How can a small protein cover an exposed hydrophobic patch while accommodating the charges around it? That is the problem this site on a DUF6699 domain-containing protein poses for a 90-residue minibinder. All structures and binding effects described here are computed predictions, not laboratory measurements.

Target sequence: MTYVRYDIRKPAREGIMLTTWQQVYHIPAFVAPTYEILIISKAFPWSMVIRAPAGSVVTCGAIFEGLHEMLHKHIEDSEWAIVALDKTRREAIEKAAKARQEKDKDKRLKRIDWLGDTPMFKGLEKDEEFEKKRHLPGSDTVAETWVVRFGKP

Starting binder, the initial lead: MNNKDEVYGEFDYPPTDEQVKELVEVLEVVKSKVKSERSKKEIDLLIKGLKAGYEIATIQYSMFGFKEFNPEFAEYFPEIAKGFAEVLKK

Predicted starting complex, target first:
Amino acid sequence: MTYVRYDIRKPAREGIMLTTWQQVYHIPAFVAPTYEILIISKAFPWSMVIRAPAGSVVTCGAIFEGLHEMLHKHIEDSEWAIVALDKTRREAIEKAAKARQEKDKDKRLKRIDWLGDTPMFKGLEKDEEFEKKRHLPGSDTVAETWVVRFGKP
Amino acid sequence: MNNKDEVYGEFDYPPTDEQVKELVEVLEVVKSKVKSERSKKEIDLLIKGLKAGYEIATIQYSMFGFKEFNPEFAEYFPEIAKGFAEVLKK
């Protein structure tokens, strides 16, 4: 996956320079033909599957658009009940939500608030140790699991 | 927080024996209500992980994964989450 500066708070068309977006959105994300990946992260508990349409491969654009779409979903009350037990994490998420809410006026928590002050896409990497921690033995494997990282602006 | 390890919670430790007992009870109740073999298998994986001493965070990650990709598990996720929250806040 080619490293691209992308502020995930914005749609890919807006958060990536237009010329860069036009250049990469259709490019295969991986050297080997790849039709399906699972994306996980140390930054949040959700995972997402990116599947290429029939006859094509996973592209950089599909990854960026999928990440943005997934992270802009609201946090469900049941999800919040579990994770808000961690006081430090809860406070960081609420602080990020307050700052975002000033701009988009949506008072509900969004998954992206989980990133706190680290909204910058920092790439996909393989991390076999983290992958093992994320999956219980006997779980079905989608295909390839990639770890997305985020950082400060 | 922004060091080499980006953890997302403070549950990076295994549950106590009492927590395992209580969390398994929550899961067994839900297992008795689900209908699909996929959901029963997923709940069994959580129970096995708890009994094997996996970190609470790993169990929670798996629950979020099952919720994302299994509609029946997602239907029961609020009940599981409530039970987990009650046990873990002790």

## Mutant 1: N2T + E10W

Do you think N2T + E10W pushes affinity up or down?

Result: Sharply down, by prediction. In the current lead, binder loop residue N2 has no steady target contact, while E10 lies against the like-charged target D86. The mutant cannot be placed reliably on the target, so contacts offer no explanation, and neither substitution can be blamed alone.

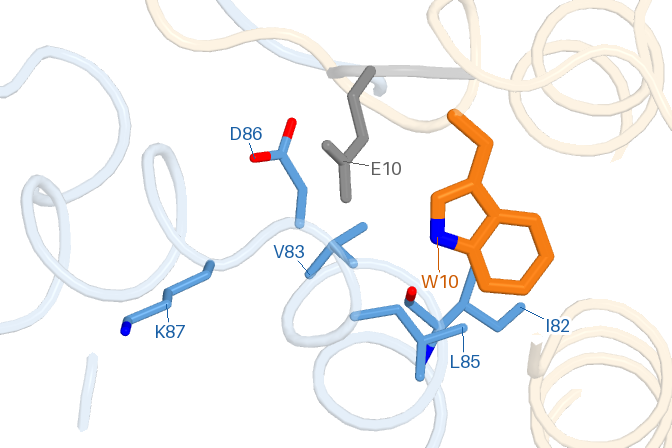
E10W overlaid on the earlier pose, with the old side chain gray, the new one orange and target residues, including V83, L85 and D86, blue. Each close-up shows one of several predicted models, with close polar atoms joined by dashes; only those that persist from model to model count as bonds in the text.

## Mutant 2: K4E + A81N

What's the binding verdict on K4E + A81N?

Result: Unfavorable, with much weaker predicted binding. Binder A81 in helix 4 rests against target S78 and I82; asparagine instead hydrogen-bonds to S78. The binder's new loop glutamate reaches target K152, and the pose shifts. Position 81 may need a small side chain, but the paired substitution leaves that uncertain.

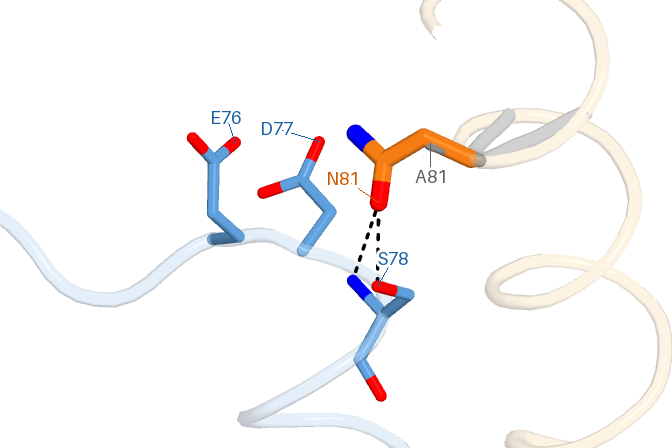
A81N near target E76, D77 and S78, with the old binder overlaid on the new pose.

## Mutant 3: E68M

Is E68M bad news for binding?

Result: Yes, predicted binding suffers. Binder E68 in helix 3 forms a salt bridge with target R111, whereas methionine only grazes target S47. Losing a charge pair for so little in return may explain the drop.

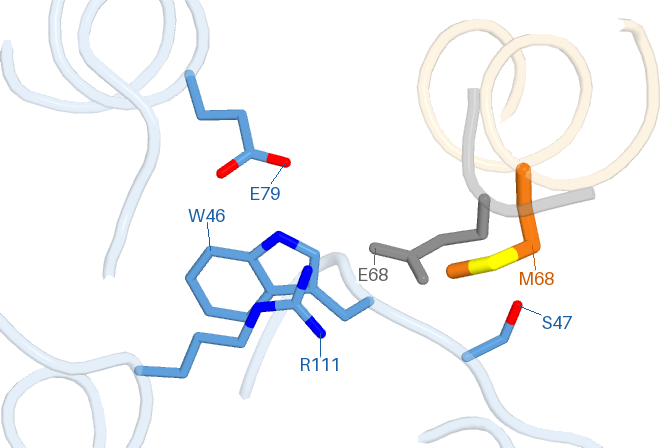
E68M beside target W46, S47, E79 and R111.

## Mutant 4: E68R

Up, down or flat: where does binding go after E68R?

Result: Flat, as modelled. Arginine also gives up the bridge to target R111, and brushes target S47, M48 and V49. The bridge therefore seems replaceable, though these faint contacts do not explain why arginine fares better than methionine.

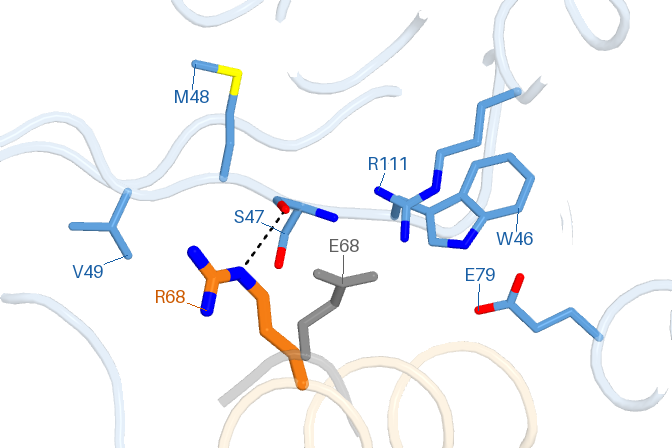
E68R with target S47, M48, V49 and R111.

## Mutant 5: F66H

Is binding worse or better with F66H?

Result: Far worse, in the prediction. Binder F66 in helix 3 hardly reaches target S139, yet the mutant has no dependable bound arrangement. So slight a contact cannot explain this; perhaps phenylalanine supports the binder's own fold in a way that the more polar histidine cannot.

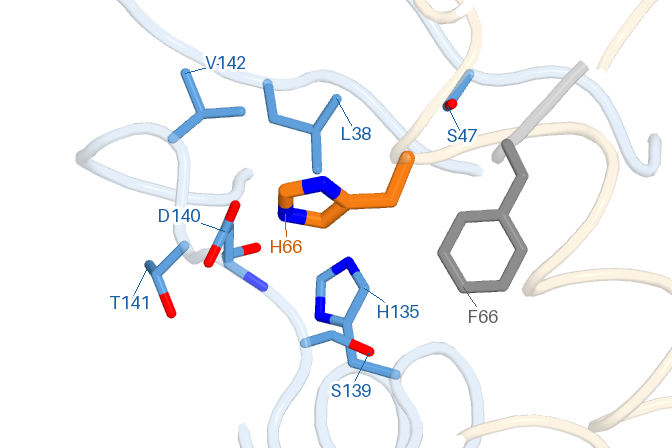
F66H overlaid on the earlier pose, near target H135, S139 and D140.

## Mutant 6: Q60E

Would you expect Q60E to raise or lower affinity?

Result: Neither, the prediction suggests. Glutamine and glutamate at this helix 3 position both lie against target I82, so their similar shape may matter more than their charge.

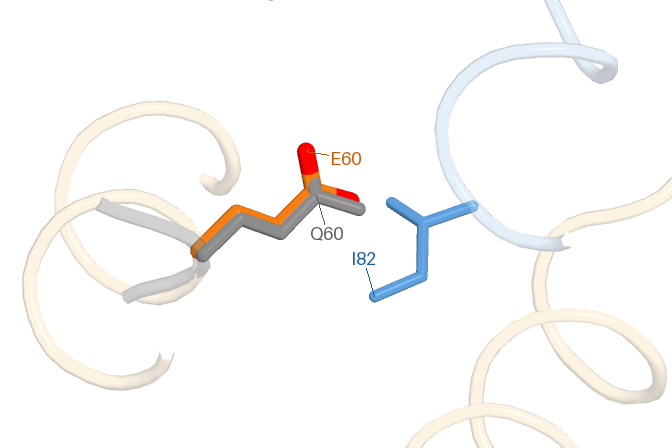
Q60E next to target I82.

## Mutant 7: F69W

What's the verdict on F69W?

Result: Unfavorable, with weaker computed binding. Binder F69 in helix 3 meets target strand residues L38 and V49, but tryptophan keeps only L38. Contacts around target L136 also rearrange, suggesting that the larger ring fits awkwardly.

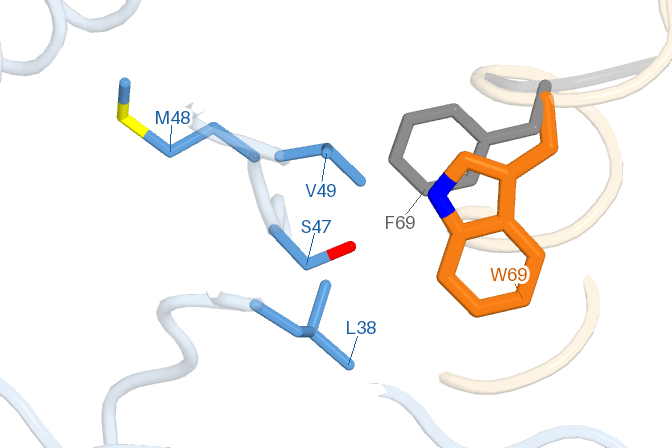
F69W alongside target L38, S47 and V49.

## Mutant 8: L88Y

Does L88Y spell trouble for binding?

Result: No, the prediction is neutral. Tyrosine, like leucine, sits against target L85 from the end of binder helix 4, where there is apparently room for a ring.

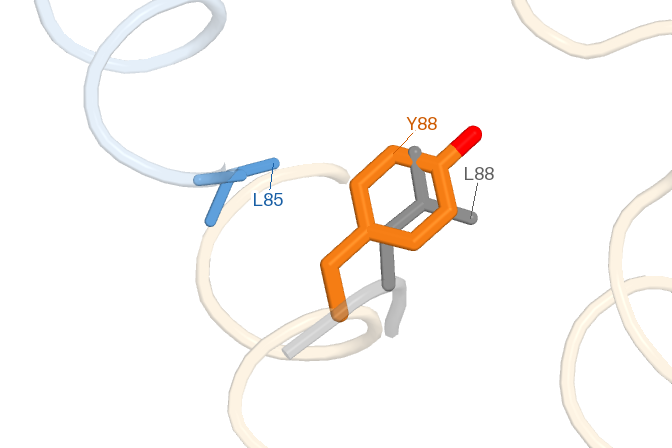
L88Y beside target L85.

## Mutant 9: E10L

After E10L, is binding up, down or flat?

Result: Flat, by prediction. The binder loop trades its like-charge encounter with target D86 for a hydrophobic contact with target V83. That sounds helpful, and the contacts do not explain the lack of gain. The starting binder remains the current lead.

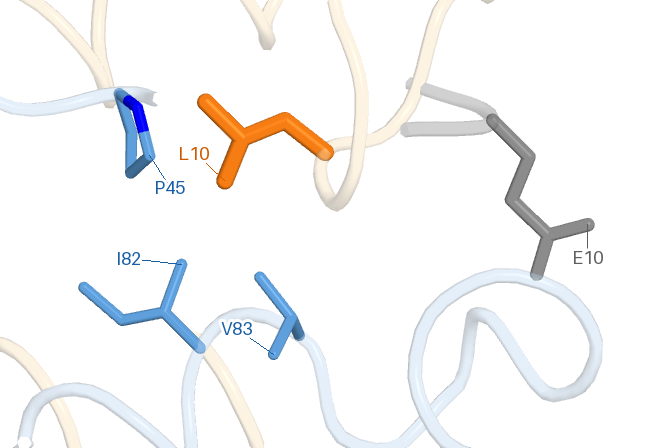
E10L near target P45, I82 and V83, with the old binder overlaid on the new pose.

## Mutant 10: A85V

Does A85V make binding worse or better?

Result: Better, as modelled. Alanine in binder helix 4 reaches only target A81, while valine also engages target I82 and L85. Its branched side chain probably fills space against this nonpolar helix face. This mutant becomes the current lead.

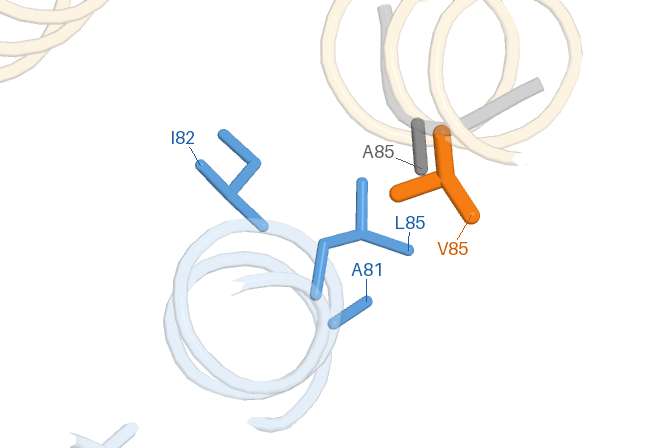
A85V facing target A81, I82 and L85.

## Mutant 11: V7Y

Which way do you think V7Y moves affinity?

Result: Neither way, the model suggests. Binder loop residue V7 skims target K42 and R89. Tyrosine settles against target K42 and F130, with a backbone hydrogen bond to R89. The added contacts bring no evident benefit, and valine stays.

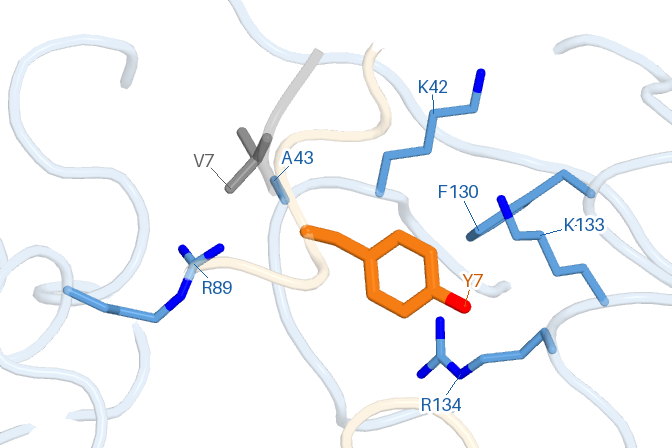
V7Y among target K42, R89 and F130.

## Mutant 12: V85L

How would you judge V85L?

Result: Unfavorable, with weaker predicted binding. Leucine keeps target L85 and reaches A84, but loses target A81 and I82. Binder L88 also loses its hold on target L85. Valine seems to match a space that alanine underfills and leucine overshoots.

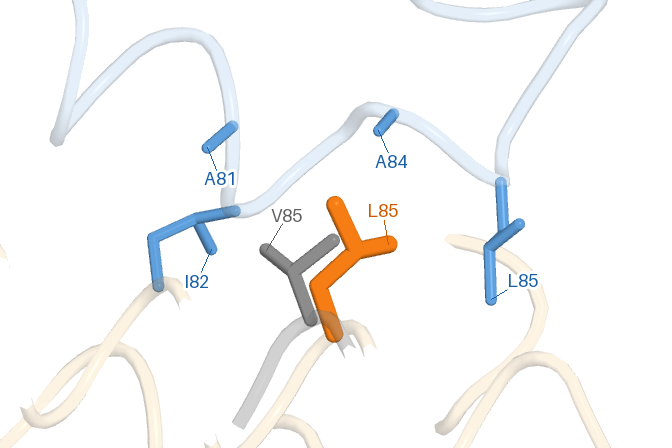
V85L opposite target A81, I82, A84 and L85.

## Mutant 13: E68H

Frankly, is E68H bad news?

Result: Yes, computed binding suffers badly. Histidine exchanges the salt bridge to target R111 for a glancing touch on S47. The bridge between binder K41 and target D140 also disappears, which may deepen the loss.

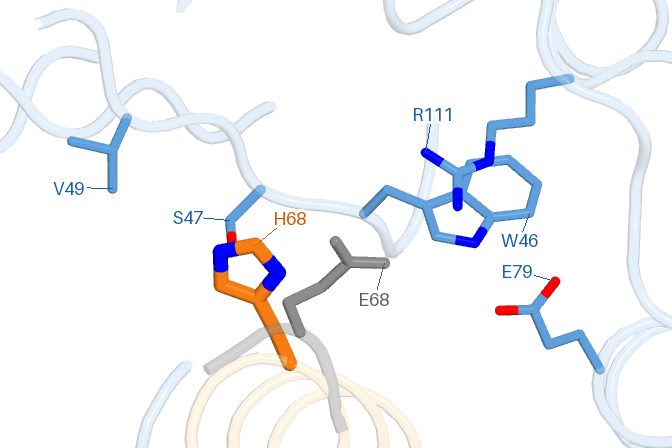
E68H near target S47, E79 and R111.

## Mutant 14: F64Y

Does binding rise, fall or stay flat with F64Y?

Result: It falls, by prediction. Binder F64 in helix 3 nestles among target P45, W46, E79 and I82. Tyrosine gains a hydrogen bond to the E79 backbone but loses I82, so a hydroxyl may suit this largely nonpolar pocket poorly.

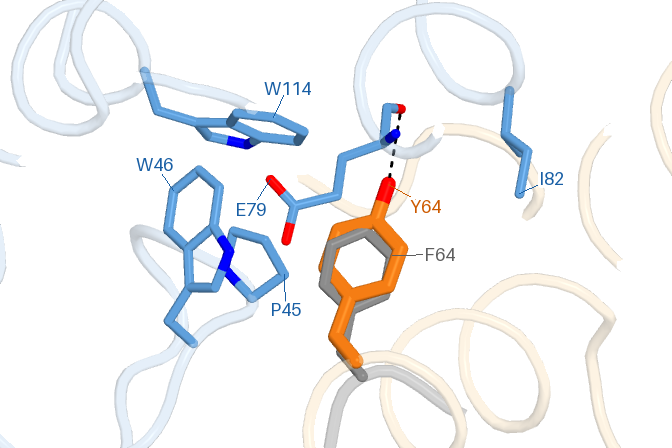
F64Y amid target P45, W46, E79 and I82.

## Mutant 15: Q60L + F69R

Is binding worse or better with Q60L + F69R?

Result: Better, in the model. Binder Q60 only brushes target I82 in the current lead, whereas leucine makes a fuller hydrophobic contact. Binder R69 loses target L38, keeps V49 and hydrogen-bonds to S47, while binder E68 gains contact with target W46. Either helix 3 substitution could be responsible, and both join A85V in the current lead.

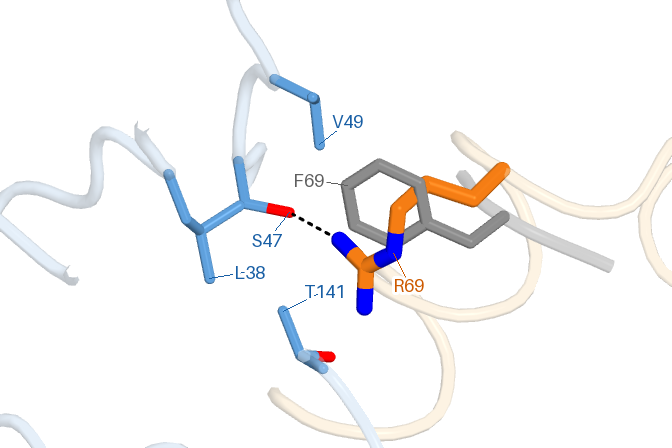
F69R with target L38, S47 and V49.

## Mutant 16: Y8F

In your view, does Y8F push affinity up or down?

Result: Up, by prediction. Either ring on this binder loop rests against target P45. Elsewhere, binder T58 gains packing against target K133, and binder R69 leaves target V49. Dropping the hydroxyl may make the ring easier to bury, though the contacts do not settle it. Y8F is kept.

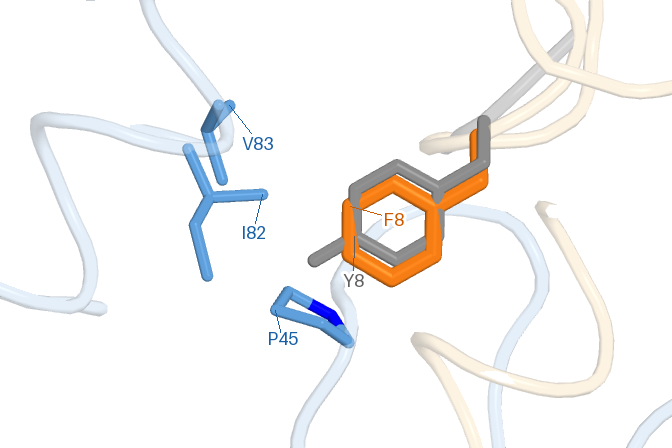
Y8F near target P45, I82 and V83.

## What the target wants

The best design carries Y8F + Q60L + F69R + A85V and is predicted to bind far better than the start, with a confidently modelled interface.

Its sequence: MNNKDEVFGEFDYPPTDEQVKELVEVLEVVKSKVKSERSKKEIDLLIKGLKAGYEIATILYSMFGFKERNPEFAEYFPEIAKGFVEVLKK

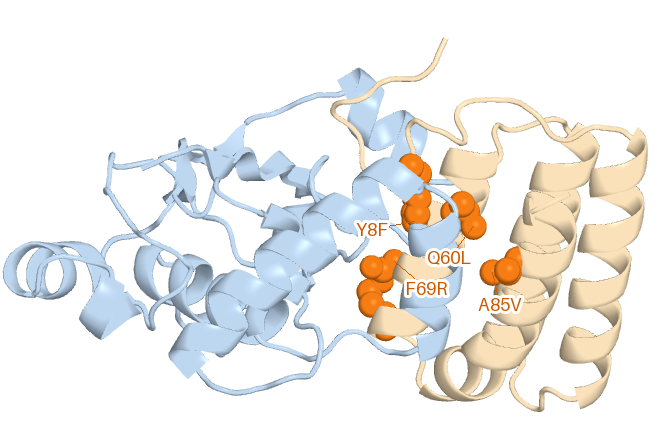
The whole complex, with the target pale blue, the binder pale orange and the side chains from Y8F + Q60L + F69R + A85V as orange spheres.

The predictions favor closely fitted nonpolar side chains over target P45, W46, A81, I82 and L85. On the binder, that means phenylalanine rather than tyrosine at 8 and 64, and valine rather than alanine or leucine at 85, with F77, A81 and L88 extending the contact along helix 4. Binder L60 and R69 are favored as a pair, offering a hydrophobic surface to target I82 and a hydrogen bond to target S47.

Around that patch, the favored design pairs binder K41 with target D140, binder K67 with target E76 and E79, and binder E68 with target R111. Arginine is tolerated at binder position 68, but methionine and especially histidine are disfavored. The predictions also argue against tryptophan at 69, histidine at 66, and the pairs N2T + E10W and K4E + A81N.